The starting design is a 122-residue nanobody that sits against a largely helical patch of a rhodanese domain-containing protein from Ferroplasmaceae.

The target sequence: MVYQIIPQELNEMLNNDDAVIIDVREPFEYEYGHIKNSILIPVFDIFNNPDLLKKYENKKIILVCSSGHRSLYAAKFLEENGYKNIFNLYNGIYGWEMQDYEIVND

The starting design: EVQLVESGGGLVQPGGSLRLSCAASGFIDGIIASGWFRQAPGQEREFVAWILWFQDLTYYSDSAKGRFTISRDNAKNTVYLQMNSLKPEDTGVYFCAKLRYDESTGRFYRSWGQGTQVTVSS

Every structure and binding change described here is a computational prediction, not a laboratory observation. Numbering runs sequentially along each chain and follows no antibody scheme.

The binder's CDR2 gathers W50, L52 and Y59 around the target's F44, while L57 lies against target E26 and R70, and F54 against target Y73. From CDR1, I32 meets the target's F47 and Y73. CDR3 sends L99 and R110 to target F47, and Y101 and F108 to the helical stretch from Y73 to E80. Each mutant is compared with the reference, the best design so far, which at first is this one.

How would Y101→L change the interaction with the target? It is predicted to weaken it. The binder's tyrosine rests against target Y73 and K76 and hydrogen-bonds to the lysine. Leucine offers neither a flat ring nor a hydroxyl, and either loss could matter. The mutant has no reliable pose, so this is an inference from the old contacts.

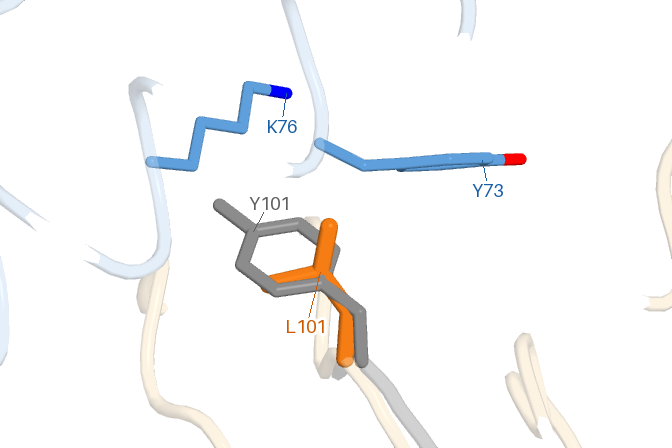
Y101→L beside target Y73 and K76, with the old side chain in gray, the new one in orange and target residues in blue. Here and below, any dashes link polar atoms that lie close in one sampled model; the description keeps to bonds found in a majority of the models.

Is L99→I a gain-of-affinity substitution? No, it reduces the predicted affinity. In CDR3, L99 leans on the ring of target F47. Isoleucine is just as greasy but branches closer to the backbone, so shape may be the problem, although the mutant cannot be placed with confidence.

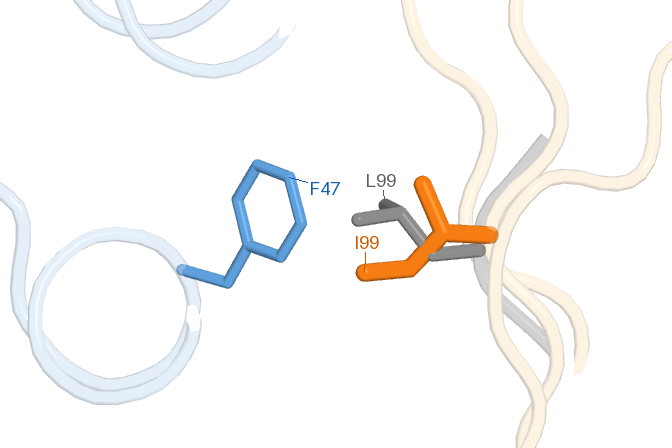
L99→I next to the target's F47.

Would the F108→Y mutant hurt the binder's grip on the target? Yes, binding is expected to weaken. The binder's F108 nestles among target Y73, K76, F77 and E80, and its backbone hydrogen-bonds to E80. Tyrosine adds only a hydroxyl, which may lack room or a partner there. Its own contacts are uncertain.

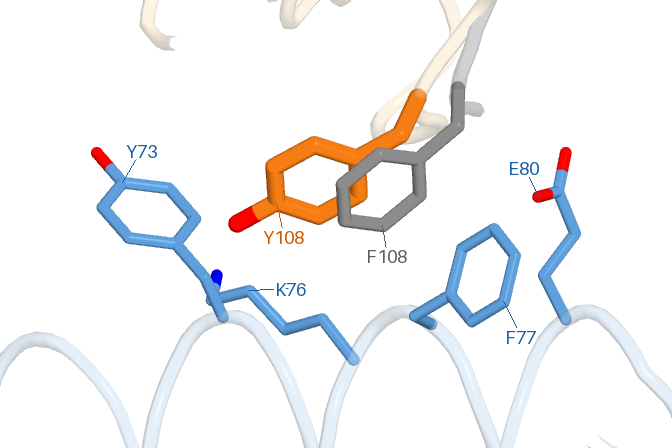
F108→Y laid onto the earlier design's pose, with target Y73, K76, F77 and E80.

Does F108→I impair binding to the target? Yes, modelled binding is impaired. Isoleucine keeps this CDR3 position hydrophobic but is shorter and has no flat face. No dependable pose emerges, though a plausible reading is that it cannot cover target Y73 and F77 as the ring does.

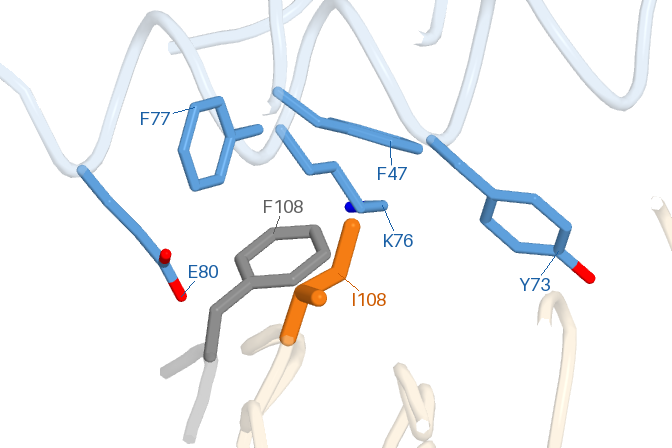
F108→I among the target's F47, Y73, K76, F77 and E80.

What would L99→Q do to the interaction? It would likely leave the predicted strength about the same. The binder adopts a different pose, however: where leucine touches target F47, glutamine lies against target F44 and hydrogen-bonds to E26 and R70. The tie therefore says little about whether a polar group suits the original spot. The starting design remains the reference.

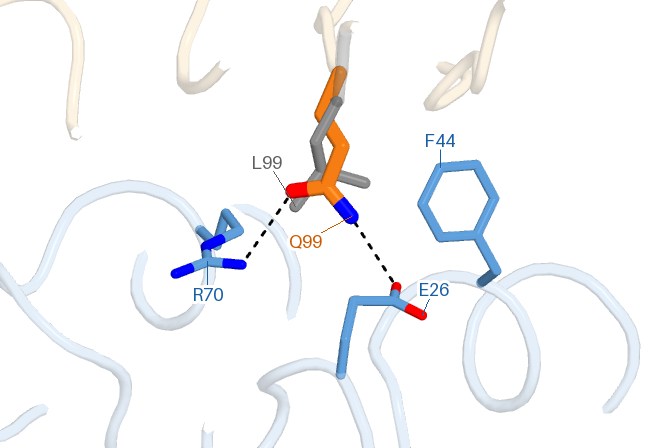
L99→Q with the old binder laid onto the new pose, near target E26, F44 and R70.

Does F54→W bring a gain in affinity? Yes, predicted affinity improves greatly. Phenylalanine at this CDR2 position reaches only target Y73. Tryptophan keeps that contact, spreads over target H69 and R70, and hydrogen-bonds to H69, while the binder's L57 picks up target F44. The broader ring, with its NH donor, probably fills a surface that phenylalanine leaves partly bare. This mutant becomes the reference.

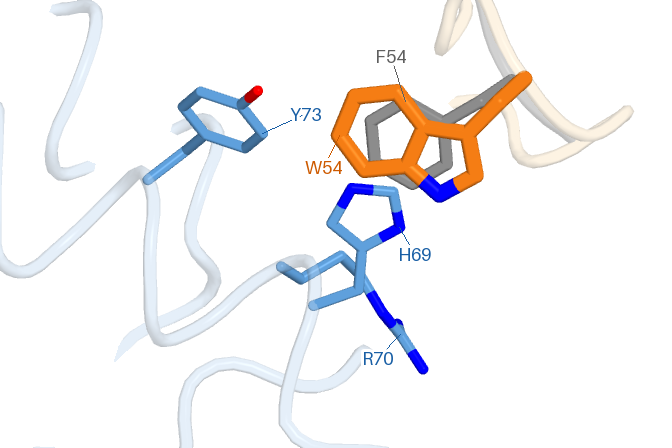
F54→W with the target's H69, R70 and Y73.

Would R110→G loosen the binder's hold? Yes, it is predicted to weaken binding sharply. The CDR3 arginine hydrogen-bonds to the backbone of target F47. Glycine removes the whole side chain and makes the loop more flexible. With no trustworthy pose for the mutant, the lost bond, the lost bulk and the added freedom cannot be told apart.

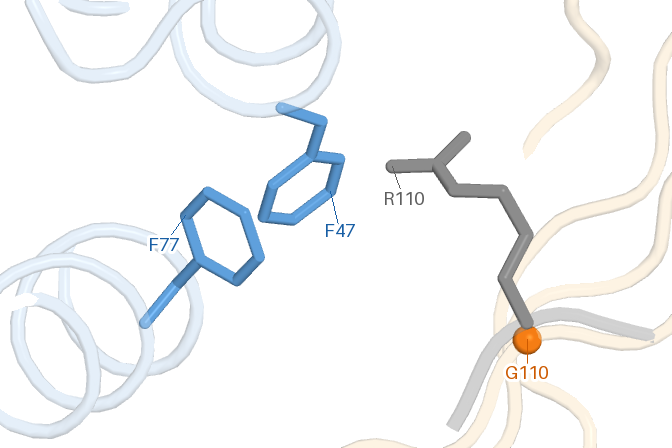
R110→G near the target's F47 and F77.

Does W54→L impair binding? Yes, computed binding suffers badly. Leucine is too small to be likely to span target H69, R70 and Y73 as the binder's tryptophan does, and its side chain cannot hydrogen-bond. Its placement is unresolved, but both leucine and phenylalanine trail tryptophan, which suggests that this site rewards a broad ring.

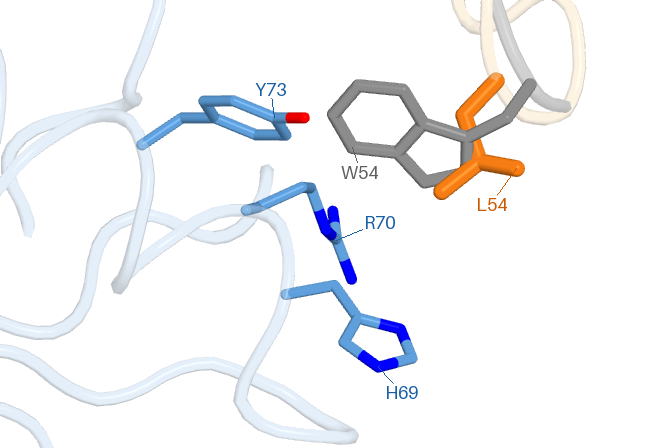
W54→L beside target H69, R70 and Y73.

How would F108→H alter the interaction? It would weaken it greatly, by prediction. Histidine keeps a ring at this binder position, but a smaller, more polar one that probably sits poorly against target Y73 and F77. No firm pose supports the details. Still, with tyrosine and isoleucine also falling short, the site appears to prefer a ring that is entirely nonpolar.

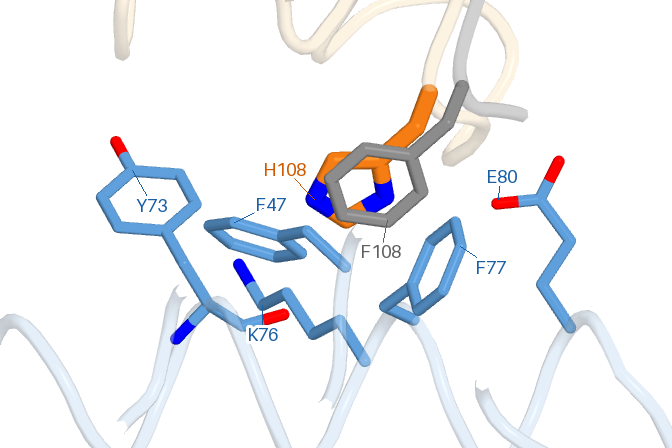
F108→H among target F47, Y73, K76, F77 and E80.

Is W53→S an affinity-raising edit? Yes, modelled affinity improves. Neither tryptophan nor serine at this CDR2 position makes lasting contact with the target, so the contacts do not explain the gain. Perhaps a small polar residue helps the loop present its neighbours L52 and W54, but that is conjecture. The reference now carries W53→S/F54→W.

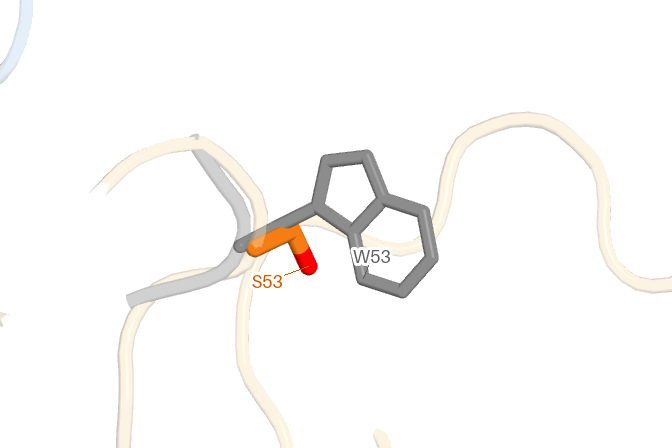
W53→S, with no target residue close enough to be drawn.

Would the I32→L mutant hurt the binder's grip? Yes, binding is expected to weaken. Isoleucine in CDR1 touches both F47 and Y73 of the target, whereas leucine keeps only Y73. The side chains are the same size, so moving the branch point seems enough to break the bridge between those rings.

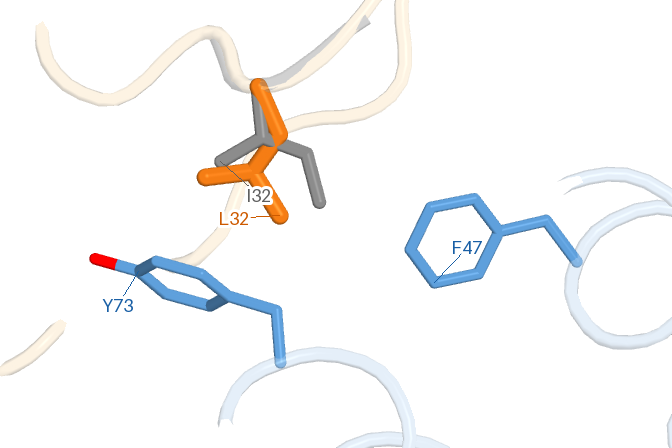
I32→L with the target's F47 and Y73.

Does W50→S compromise binding? Yes, predicted binding is severely impaired. The binder's W50 lies against target F44 and hydrogen-bonds to target N48. Serine still touches F44 but loses the bond, and the binder's L57 also comes away from F44. The large indole probably both reaches N48 and helps organize the packing around F44.

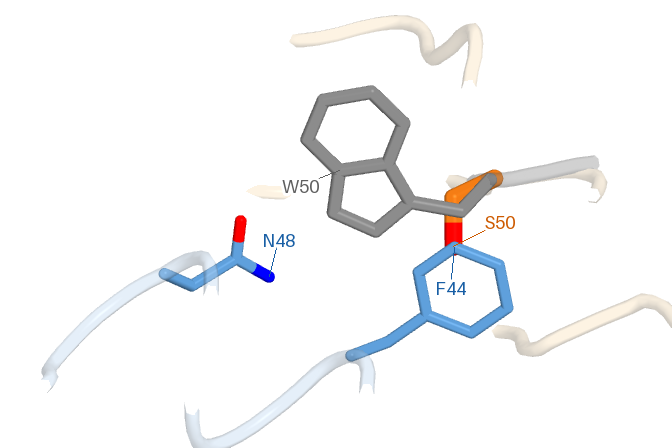
W50→S beside target F44 and N48.

How would L57→N affect the interaction? It is computed to weaken it substantially. Leucine in CDR2 fits against target E26, F44 and R70, while asparagine only grazes E29, F44 and R70. Farther off, the binder's F108 loses target Y73. Charged neighbours might seem to invite a polar residue, but glutamate and arginine have hydrocarbon stems, and these, along with F44, likely suit leucine better.

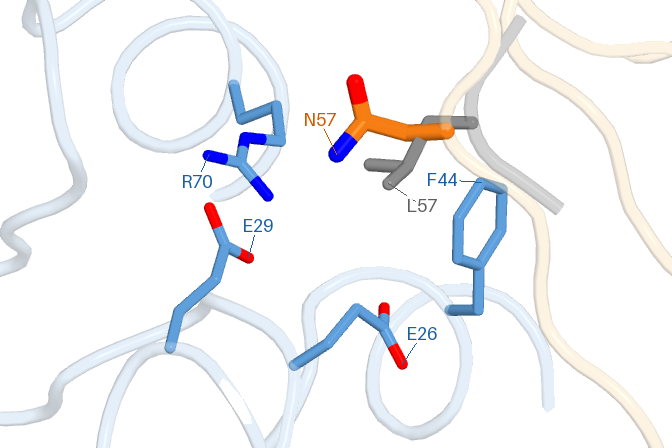
L57→N with the target's E26, E29, F44 and R70.

Is I32→W a gain-of-affinity substitution? No, predicted affinity falls steeply. The binder's isoleucine already reaches target F47 and Y73, and tryptophan may simply be too large for the space, though the mutant yields no convincing pose. Taken with the leucine result, this suggests that fit matters more here than hydrophobic bulk.

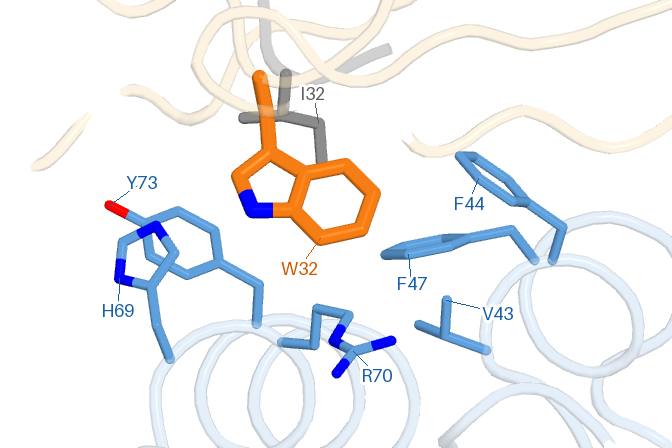
I32→W among target V43, F44, F47, H69, R70 and Y73.

Would I28→T cost the binder any grip? No, modelled binding holds about steady. This CDR1 position has no persistent contact with the target as either isoleucine or threonine, which fits its indifference to a more polar side chain. The edit is not carried forward.

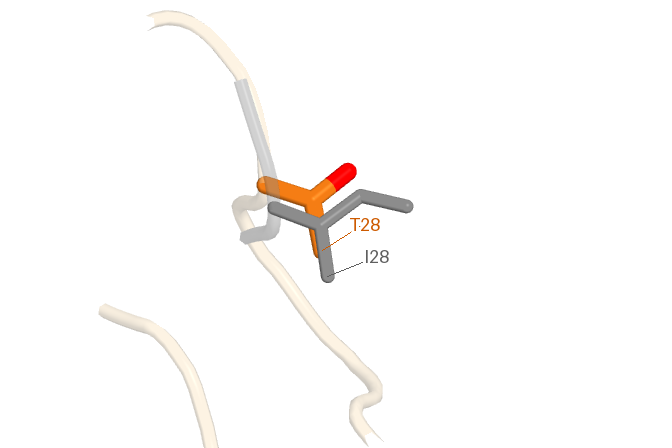
I28→T, with no target residue near enough to show.

Does L52→K impair binding to the target? Yes, the predicted loss is large. In CDR2, L52 sits against target F44 and R70. Lysine would bring a positive charge into that packed spot, next to a positive arginine. Repulsion and the cost of burying a charge are reasonable explanations, but the mutant's position is too uncertain to confirm them.

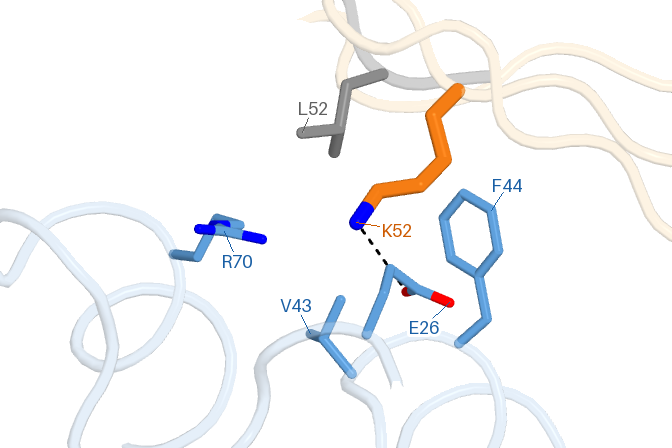
L52→K near the target's E26, V43, F44 and R70.

How would L99→F change the interaction? It is predicted to weaken it. Phenylalanine keeps leucine's contact with target F47 and adds target F77, yet across the interface the binder's L57 loses target F44. The larger ring may nudge the binder out of its seat, so a contact gained locally need not improve the whole.

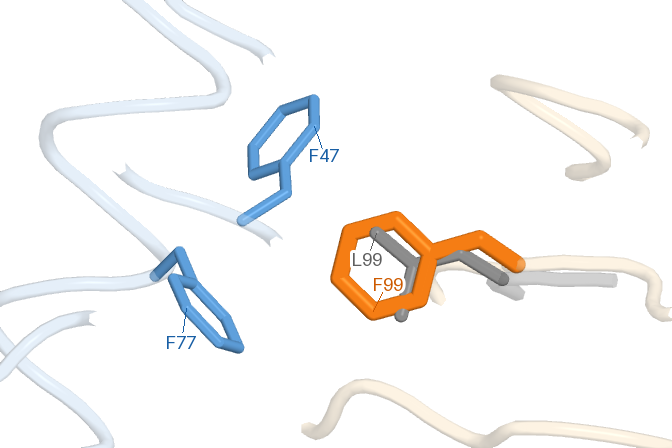
L99→F beside target F47 and F77.

Does R110→F raise affinity? Yes, computed affinity improves. The binder gives up arginine's hydrogen bond to the backbone of target F47 and instead sets a ring against target F77. That bond is evidently dispensable when aromatic packing replaces it. Since glycine fares so poorly here, the position seems to need a substantial side chain that engages the target. This mutant becomes the reference.

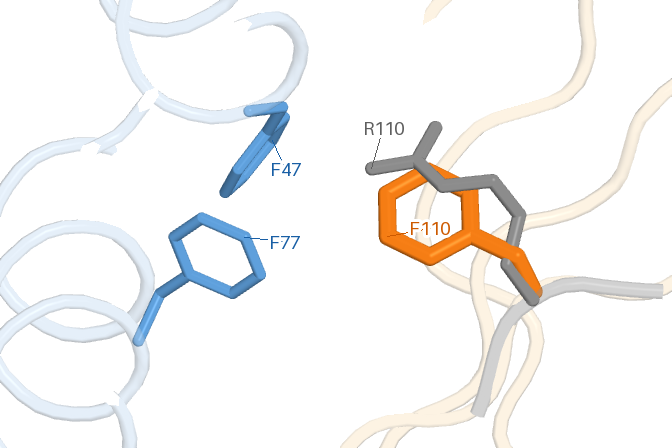
R110→F with the target's F47 and F77.

The best design overall carries W53→S/F54→W/R110→F and is predicted to bind far better than the starting design.

Its sequence: EVQLVESGGGLVQPGGSLRLSCAASGFIDGIIASGWFRQAPGQEREFVAWILSWQDLTYYSDSAKGRFTISRDNAKNTVYLQMNSLKPEDTGVYFCAKLRYDESTGRFYFSWGQGTQVTVSS

Its interface is modelled with confidence. The binder's W54 still covers target H69, R70 and Y73, although the hydrogen bond to H69 does not appear in this structure, and the binder's R107 forms a salt bridge with target E80.

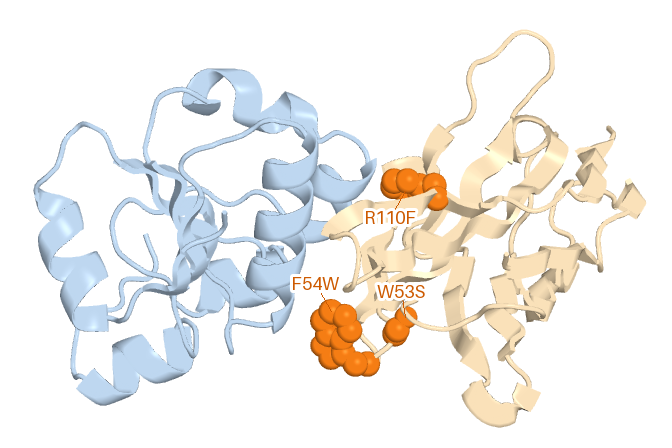
The whole final complex, with the target in pale blue, the binder in pale orange and the side chains that differ from the start as orange spheres.

What, then, does this target want from a binder? The predictions favor closely fitted hydrophobic cover for its aromatic residues F44, F47, Y73 and F77. In the binder's CDR2, that means tryptophan at 50 and 54, where broad rings can pack and offer a hydrogen bond, and leucine at 52 and 57, against target F44 and R70. Serine is preferred to tryptophan at binder position 53, for reasons the contacts do not reveal. Against target F47, the favored binder residues are isoleucine at 32 and leucine at 99, with glutamine at 99 drawing level only in a different pose. In CDR3, the predictions favor tyrosine at 101 and phenylalanine at 108 and 110, along the target helix that carries Y73, K76 and F77.

They weigh against shrinking the binder's large side chains at 50, 54 or 101, stripping 110 to glycine, putting charge or polarity at 52, 57 or 108, and giving up the ring at 108. They also discourage extra bulk at 32 and 99, where even an exchange between leucine and isoleucine is expected to weaken binding.